# Antibody Fv mutations against a CsbD-like domain-containing protein

The target is a CsbD-like domain-containing protein from Chloroflexota: MDPTKDILQGKWPELKGQVQQKWGKLTDEDIARLSGKAEEFANLLQQRYRYGRVEADMEIRNWLRHPGKERAKA

The starting Fv, numbered sequentially along each chain: VH: QVQLQQSDAELVKPGASVKISCKASGYTFTYNFMHWAKQKPEQGLEWIGYIYVPSDDIKYNEKFKGKATLTADKSSSTAYMQLNSLTSEDSAVYFCKRVYFEHWGQGTTLTVSS VL: DIQMTQSPASLSVSVGETVTITCRASENIDGLLAWYQQKQGKSPQLLVYAASNLYDGVPSRFSGSGSGTQYSLKINSLQSEDFGSYYCQHQDPYSHTFGGGTRLEIK

The predicted pose of the binder on its target:
């Protein structure tokens, strides 16, 4: 069981507005297409930031663990 | 594909310094952490520290403060670790690695010989 | 700092057996734990991330589980290529704490 997926989906309306604080390369259109599913978010991060799959998955999980602590990505 | 290519093995005398390089390709080096780890023969892995390349923010495991110095060259996508005041306790394989283990350099063997 | 206690330190088993390696964190790490395998003279290779996610290309006989402070790596039907060293690690981007390792040897 992966509770991170449940947290992301359950809190997506609140979290959606904070995504660009960490990932400034994501456009408003990019964000608007996300539904709170971890797979979609990880795919977008791989595309825009050239993350590996593990890196994308772990960035999301760590962001959800410490949302205000993560450093901005250029 | 991501690749981390480390510099060749080093044989040095006690008291010397060495600088190990880690050239990154296949991802955006300037957006990411680079971590370093040490493994003595027949022993486990120890985390040395990281450099966060976007801001040059550096953190060391307290055990390695004063021993290791981490730097990065954005233009060459290369991270460096300098080890100072070498003793036989510094003889080990040193790895660079990305933040989440998925990609490791091949390791650089350092032998400090009297 | 979070301590990772890994056991056993070594294990001697035969091909075809099932083994379990455990890792205990000194505090809750929210499933942020990786397992990797290291062959002698080579770099560690990722097996499992985020406690239970099998890395691409890793055989399905490997599985990870656990939550909170207790985590396990299970290897079903051990193959000859599975002998080597295994490590757990807390996947914190700002600090990488390793378990002490488990040497898995052929009996």
């Amino acid at each position: 069981m992966d509770p991170t997926k449940d947290i992301l989906q359950g809190k997506w309306p609140e979290l959606k507005g904070q995504v660009q604080q960490k990932w400034g390369k994501l456009t408003d259109e990019d964000i608007a297409r996300l539904s709170g599913k971890a797979e979609e978010f990880a795919n977008l991060l791989q595309q825009r930031y050239r993350y590996g799959r593990v890196e994308a998955d772990m960035e999301i999980r760590n962001w959800l663990r410490h949302p205000g602590k993560e450093r901005a990505k250029a | 594909q991501v690749q981390l290519q480390q510099s060749d093995a080093e044989l040095v005398k006690p008291g010397a310094s060495v600088k190990i390089s880690c050239k990154a390709s296949g991802y955006t080096f300037t957006y990411n952490f680079m971590h370093w780890a040490k493994q003595k023969p027949e022993q486990g892995l120890e985390w040395i520290g990281y450099i966060y390349v976007p801001s040059d923010d550096i953190k060391y495991n307290e055990k390695f403060k004063g021993k290791a110095t981490l730097t990065a060259d954005k233009s060459s996508s290369t991270a460096y670790m300098q080890l100072n005041s070498l003793t036989s306790e510094d003889s080990a394989v040193y790895f660079c690695k990305r933040v989440y283990f998925e990609h490791w350099g091949q390791g650089t063997t350092l032998t400090v010989s009297s | 700092d979070i301590q990772m206690t890994q056991s056993p330190a070594s294990l001697s088993v035969s091909v075809g057996e099932t083994v379990t390696i455990t890792c205990r964190a000194s505090e809750n790490i929210d499933g942020l734990l990786a397992w990797y395998q290291q062959k002698q003279g080579k770099s560690p290779q990722l097996l499992v991330y985020a406690a239970s996610n099998l890395y691409d290309g890793v055989p399905s006989r490997f599985s990870g589980s656990g939550s909170g402070t207790q985590y396990s790596l299970k290897i079903n039907s051990l193959q000859s290529e599975d002998f080597g060293s295994y490590y757990c690690q807390h996947q914190d981007p700002y600090s990488h704490t390793f378990g002490g390792g488990t040497r898995l040897e052929i009996k």

All structures here are modeled, and every binding outcome is a prediction drawn from a computed interface rather than a measurement.

## Heavy Tyr100→Trp's predecessor site

## Heavy Tyr100→Arg + light Pro93→Met

The first candidate changes heavy Tyr100 in CDR-H3 and light Pro93 in CDR-L3. Neither has known contacts, because the starting design cannot be placed reliably on the target.

On this prediction, the pair would weaken binding. The candidate has no dependable pose either, so contacts cannot explain the drop. The starting design remains the current lead.

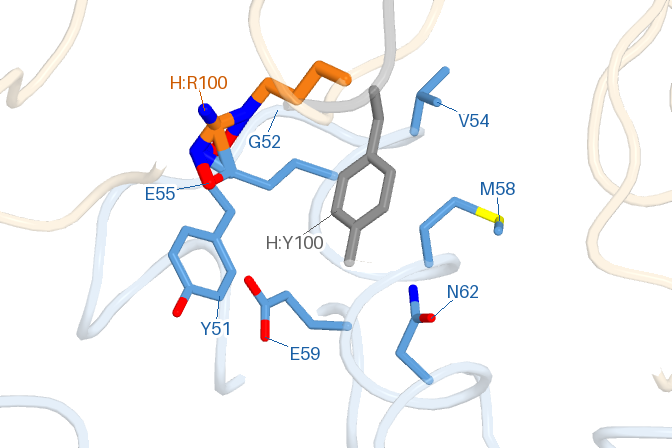
Heavy Tyr100→Arg near target Glu55, Met58, Glu59 and Asn62, with the old side chain gray, the new one orange and target residues blue. Only one of the repeated predictions is pictured each time, with dashes for its possible hydrogen bonds; only those that persist from model to model count as bonds in the text.

## Heavy Thr28→Trp + light Asn53→Trp

Large aromatics replace small polar residues in CDR-H1 and CDR-L2, neither of which has an established target partner.

The change seems to hurt predicted binding. The placement stays uncertain, with no sign that either indole finds a surface to cover, and both mutations are dropped.

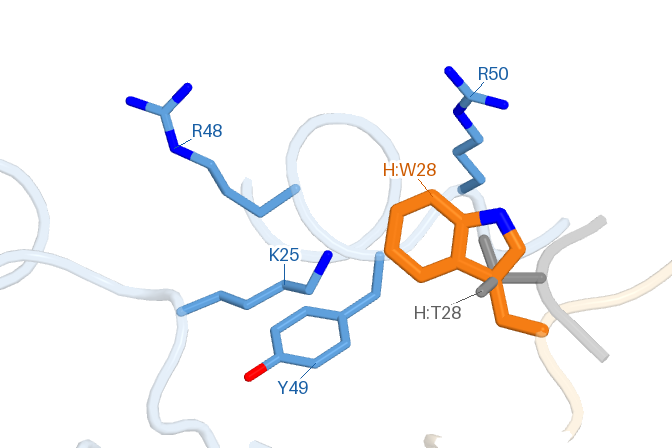
Heavy Thr28→Trp with target Lys25, Arg48, Tyr49 and Arg50.

## Heavy Tyr100→Phe + heavy Glu102→Lys

In CDR-H3, one mutation removes a hydroxyl and the other reverses a charge. The original residues again have no assignable contacts.

Against the current lead, these mutations are predicted to make a poorer binder. No trustworthy pose emerges to show why, and the starting sequence stays.

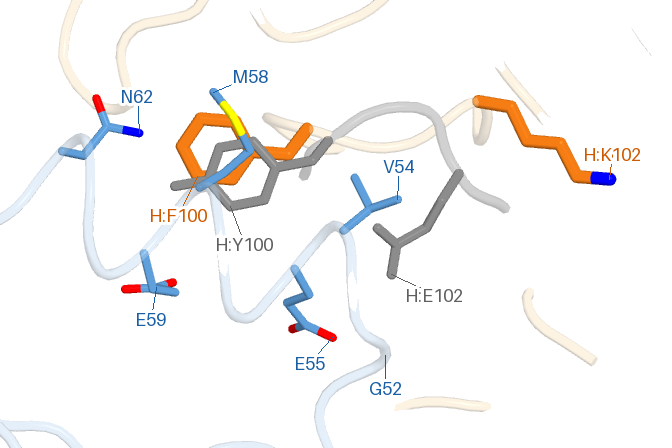
Heavy Tyr100→Phe + heavy Glu102→Lys with target Val54, Glu55, Met58 and Glu59.

## Heavy Tyr100→Trp + light Leu32→Phe

This candidate enlarges the CDR-H3 ring and adds a ring to CDR-L1, at positions whose contacts are so far undefined.

On this prediction, the pair would make binding far stronger, and a well-defined complex appears. Heavy Trp100 lies against target Glu55, Met58, Glu59 and Asn62 and hydrogen-bonds to Glu59. Light Phe32 covers target Met58, Arg61, Asn62 and Arg65.

The rings probably anchor the Fv by sharing one helix face around Met58, whose flexible, sulfur-containing side chain suits aromatic neighbors. Their separate contributions are unknown, and both enter the new lead.

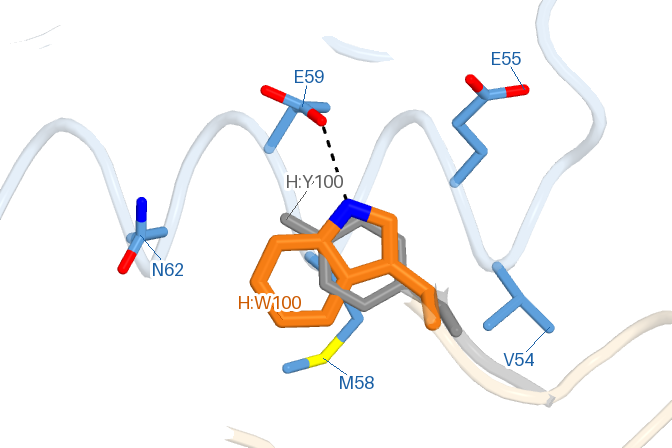
Heavy Tyr100→Trp with target Glu55, Met58, Glu59 and Asn62.

## Heavy Glu102→Lys + light Tyr49→Phe

Heavy Glu102 rests against target Val54. Light Tyr49, a framework residue, touches target Val54 and Asp57 and hydrogen-bonds to Asp57.

The change seems to hurt badly in the model, and the defined pose is lost. Phenylalanine cannot make the hydrogen bond, while lysine reverses a charge at the interface. Either could be responsible, and neither is kept.

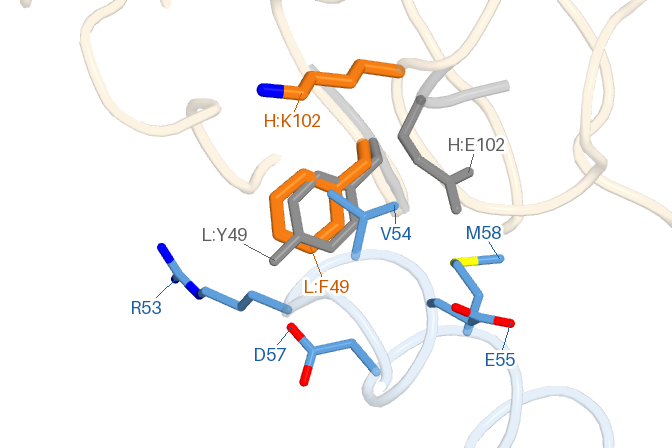
Light Tyr49→Phe + heavy Glu102→Lys, laid onto the earlier design's pose, with target Val54, Glu55 and Asp57.

## Heavy Trp100→Tyr + light Gln91→Ile

Heavy Trp100 spans target Glu55, Met58, Glu59 and Asn62, with its hydrogen bond to Glu59. Light Gln91 in CDR-L3 only grazes target Met58.

Against the current lead, this candidate is predicted to be a poorer binder. Heavy Tyr100 keeps the hydrogen bond but does not reach Asn62, while light Ile91 packs against Met58. The smaller ring may cover too little of the helix, or the branched isoleucine may fit awkwardly. The lead is unchanged.

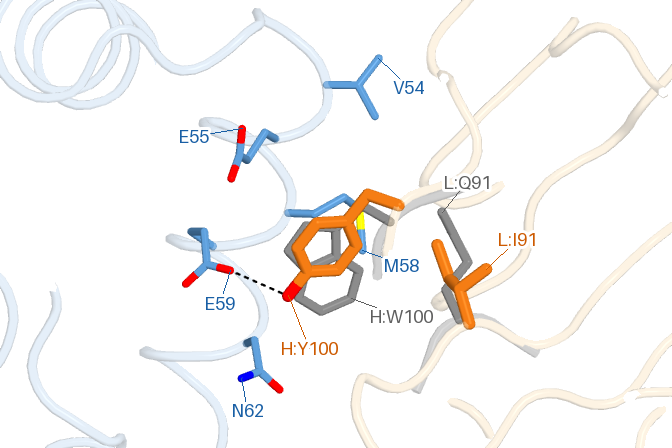
Heavy Trp100→Tyr + light Gln91→Ile with target Glu55, Met58, Glu59 and Asn62.

## Light Phe32→Leu + light Gln91→Met

Light Phe32 covers target Met58, Arg61, Asn62 and Arg65, and light Gln91 just brushes Met58.

On this prediction, the mutations would weaken binding. Light Leu32 retains only Arg61 and Arg65. Light Met91 contacts Met58, and hydrogen bonds appear from heavy Tyr31 to target Lys25 and from heavy Asn32 to target Glu59. These gains apparently fail to offset the thinner coverage from light position 32, so the candidate is set aside.

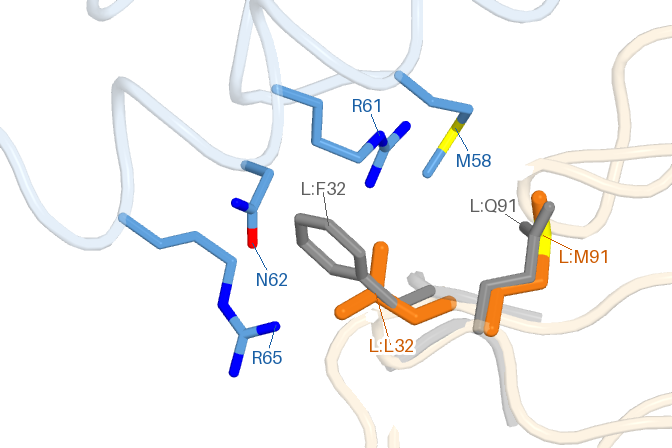
Light Phe32→Leu + light Gln91→Met with target Met58, Arg61, Asn62 and Arg65.

## Heavy Tyr31→Asp + heavy Phe33→Trp

Both positions sit in CDR-H1. Heavy Tyr31 touches Ala74 at the target's C-terminus, and heavy Phe33 has no persistent partner.

The change seems to help predicted binding. Heavy Asp31 makes no lasting contact, but heavy Trp33 reaches target Ala72, and light Asn53 gains a hydrogen bond to target Arg61. The larger ring may give the target's tail a surface to rest on, and an acid may suit that basic tail from a distance. Both mutations are carried forward.

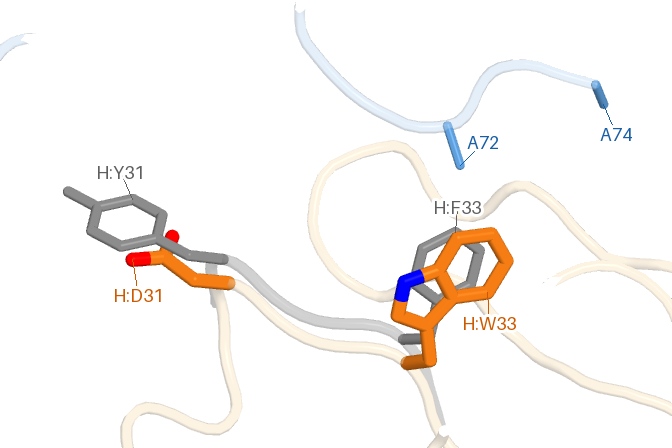
Heavy Phe33→Trp + heavy Tyr31→Asp with target Ala72 and Ala74.

## Light Phe32→Ile + light Ala50→Pro

Light Phe32 lies across target Met58, Arg61, Asn62 and Arg65, while light Ala50 in CDR-L2 touches Arg61.

Against the current lead, predicted binding is about the same. The pose shifts: light Ile32 keeps Met58, Arg61 and Arg65, light Pro50 touches Met58 and Arg61, and heavy Phe101 reaches Met58. Light Asn53 loses its bond to Arg61, and light Gln91 leaves Met58.

Redistributed packing around Met58 may compensate for the missing ring. With no net gain, the lead stays.

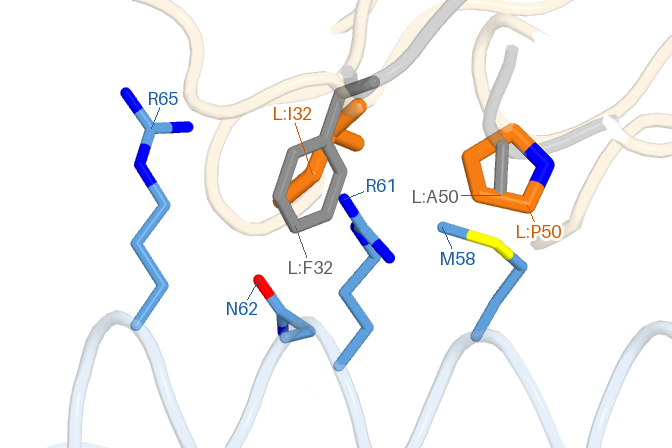
Light Phe32→Ile + light Ala50→Pro with target Met58, Arg61, Asn62 and Arg65.

## Light Tyr49→Asp + light Ala50→Phe

Light Tyr49 packs against target Val54, Asp57 and Met58 and hydrogen-bonds to Asp57. Its neighbor, light Ala50, touches target Arg61.

On this prediction, the pair would make binding far weaker, and the Fv no longer has a reliable placement. Aspartate removes the ring and would face the like charge of Asp57, while phenylalanine may be too bulky beside Arg61. Both are discarded.

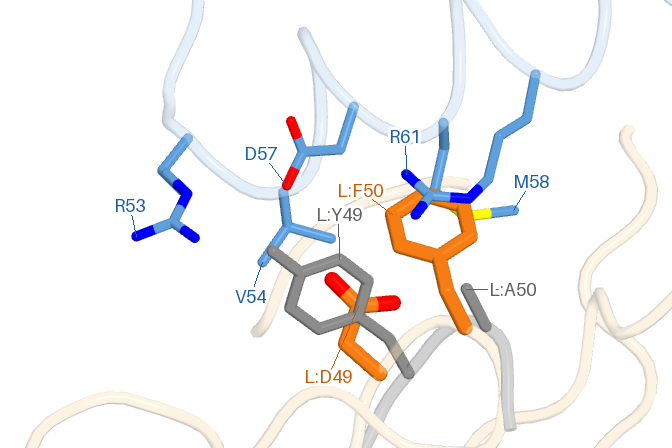
Light Ala50→Phe + light Tyr49→Asp, laid onto the earlier design's pose, with target Val54, Asp57, Met58 and Arg61.

## Heavy Trp100→Ile + light Tyr94→Ser

Heavy Trp100 covers the target helix from Glu55 to Asn62 and hydrogen-bonds to Glu59. Light Tyr94 in CDR-L3 touches target Ala72.

The change seems to hurt predicted binding severely, leaving no credible pose. Isoleucine offers neither a broad face nor a hydrogen-bond donor, and serine is probably too short to reach the tail. The blame cannot be divided, and the lead keeps both aromatics.

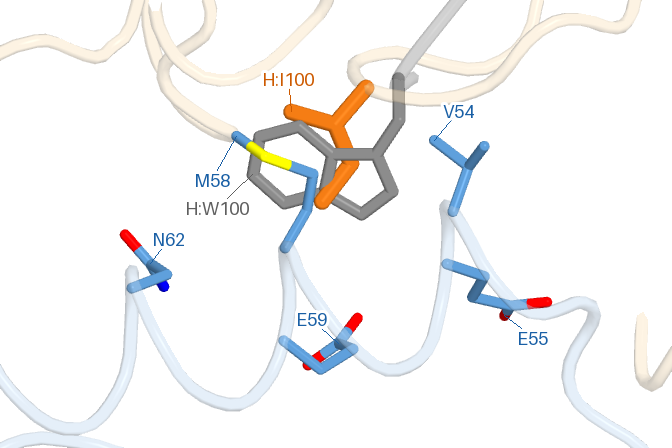
Heavy Trp100→Ile with target Glu55, Met58, Glu59 and Asn62.

## Light Phe32→Trp + light Asn53→Gln

Both side chains grow. Light Phe32 contacts target Met58, Arg61, Asn62 and Arg65, and light Asn53 hydrogen-bonds to Arg61.

Against the current lead, the result is predicted to be a poorer binder. Light Trp32 keeps the same partners, but light Gln53 has none and the pose moves. Light Tyr49 loses its packing with target Asp57, light Ala50 with Arg61, and light Gln91 with Met58.

Heavy Asp31 gains a salt bridge to target Lys25 and contact with target Tyr49, and heavy Trp33 hydrogen-bonds to target Glu59. These additions appear not to repay the light chain's looser hold on the helix, and neither mutation is kept.

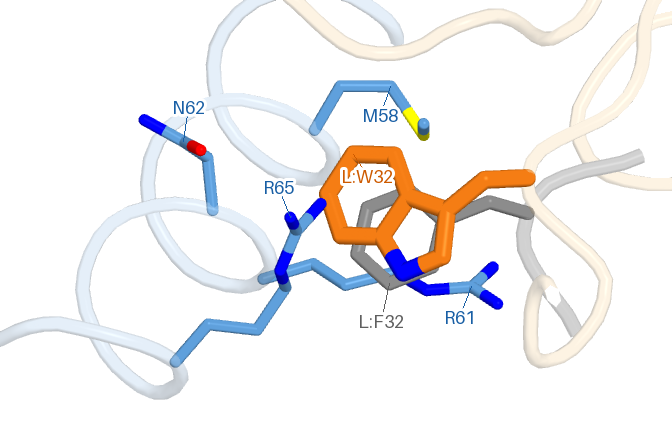
Light Phe32→Trp with target Met58, Arg61, Asn62 and Arg65.

## Heavy Tyr52→Gln + heavy Trp100→Met

Heavy Tyr52 in CDR-H2 lies against target Arg71. Heavy Trp100 contacts target Glu55, Met58, Glu59 and Asn62.

On this prediction, the mutations would weaken binding. Heavy Gln52 loses touch with the target. Heavy Met100 keeps Met58 and Asn62 but gives up both glutamates, including the hydrogen bond to Glu59. A flexible hydrophobic chain seems to do only part of the indole's job, though losing the ring beside Arg71 may also matter. The lead stands.

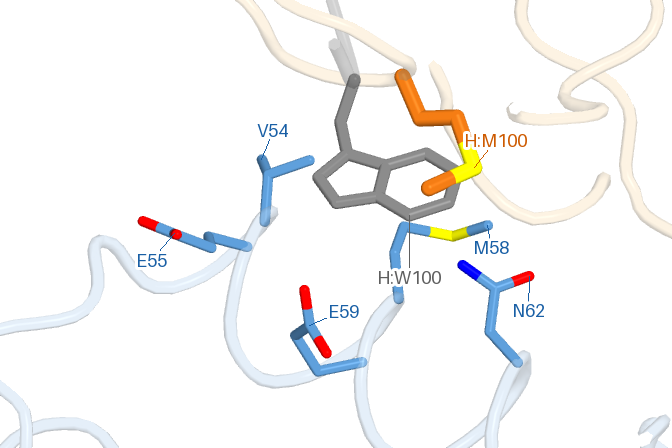
Heavy Trp100→Met with target Glu55, Met58, Glu59 and Asn62.

## Light Asn53→Glu + light Gln91→Gly

Light Asn53 hydrogen-bonds to target Arg61, and light Gln91 packs against target Met58.

The change seems to help in the model. Light Glu53 forms a salt bridge with Arg61, despite sitting near the like charge of target Asp2. Light Gly91 makes no steady contact, but heavy Phe101 now touches Met58. Light Asp92 gains a salt bridge to target Arg65, and heavy Trp33 packs against target Arg71.

Charge pairing plausibly strengthens the hold on Arg61, while glycine may leave room for its neighbors to settle. The two mutations enter the lead together.

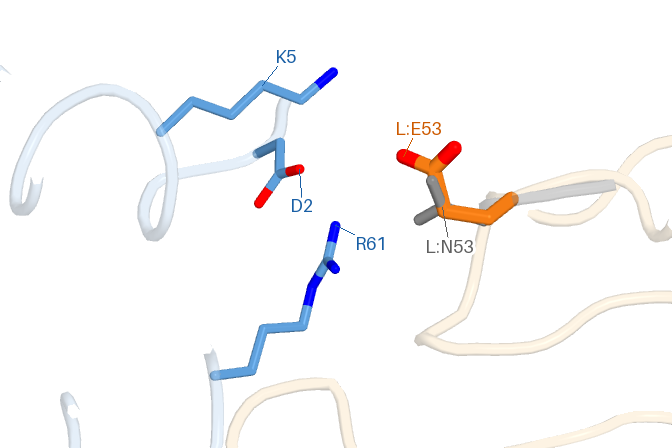
Light Asn53→Glu with target Asp2, Lys5 and Arg61.

## Heavy Asn32→Val + light Phe32→Tyr

Heavy Asn32 in CDR-H1 hydrogen-bonds to target Lys73. Light Phe32 covers target Met58, Arg61, Asn62 and Arg65.

Against the current lead, this pair is predicted to make a poorer binder. Heavy Val32 loses contact, although heavy Asp31 now touches Lys73. Light Tyr32 adds a hydrogen bond to Asn62 but leaves Arg61. Light Ala50 also leaves Arg61, and the salt bridges from light Glu53 and Asp92 disappear.

The hydroxyl may be accommodated at the expense of the arginine contacts, and valine's side chain cannot replace the bond to Lys73. Both mutations are dropped.

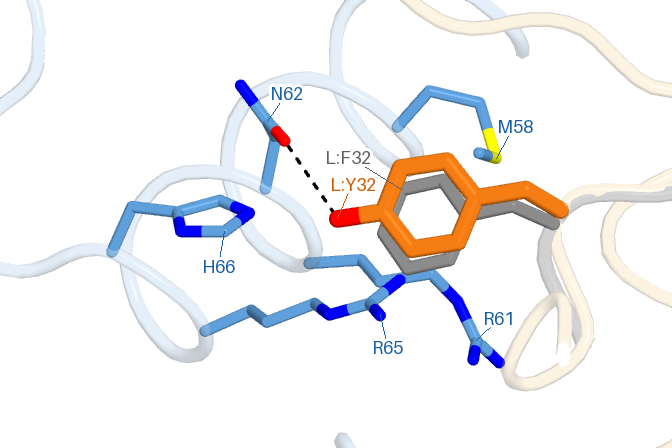
Light Phe32→Tyr with target Met58, Arg61, Asn62 and Arg65.

## The resulting design

The best design overall carries heavy Tyr31→Asp + Phe33→Trp + Tyr100→Trp and light Leu32→Phe + Asn53→Glu + Gln91→Gly. It has a confidently modeled interface and is predicted to bind far better than the start.

Its sequence: VH: QVQLQQSDAELVKPGASVKISCKASGYTFTDNWMHWAKQKPEQGLEWIGYIYVPSDDIKYNEKFKGKATLTADKSSSTAYMQLNSLTSEDSAVYFCKRVWFEHWGQGTTLTVSS VL: DIQMTQSPASLSVSVGETVTITCRASENIDGFLAWYQQKQGKSPQLLVYAASELYDGVPSRFSGSGSGTQYSLKINSLQSEDFGSYYCQHGDPYSHTFGGGTRLEIK

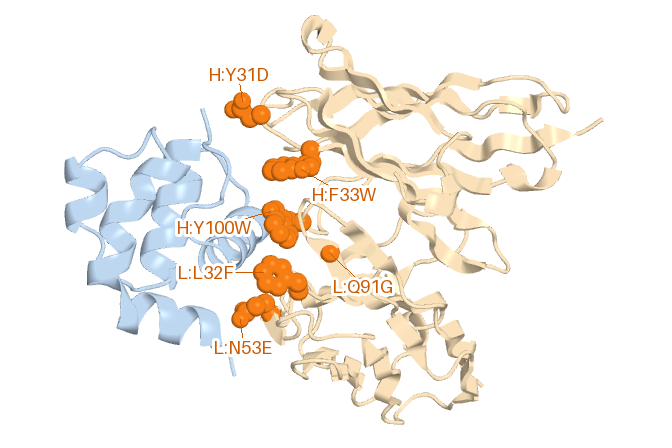
The whole final complex, with the target pale blue, the binder pale orange and side chains that differ from the start as orange spheres.

## What this target wants from a binder

The predictions favor aromatic coverage of the target helix from Val54 to Arg65, centered on Met58. Heavy position 100 does best as tryptophan, combining a broad face with a hydrogen bond to Glu59. Light position 32 suits phenylalanine, although isoleucine holds level when paired with light Pro50. Light Tyr49 supplies both a ring and a donor for target Asp57. Heavy Phe101 adds packing on Met58, while heavy Glu102, light Leu46 and light Tyr55 surround target Val54.

Around this core, the models favor complementary charges: light Glu53 for target Arg61, light Asp30 and Asp92 for target Arg65, and heavy Arg98 for target Glu55. In the target's tail, Arg71 meets the rings of heavy Trp33 and Tyr52 and the charge of heavy Asp57, and Lys73 hydrogen-bonds to heavy Asn32.

The predictions argue against shrinking heavy Trp100, replacing light Tyr49, enlarging light Phe32, putting lysine at heavy 102, or filling light 91 with a larger hydrophobic residue. Every mutation is tested with a partner, so these preferences remain inferences. New contacts tend not to pay off when they come at the cost of the hold on the central helix.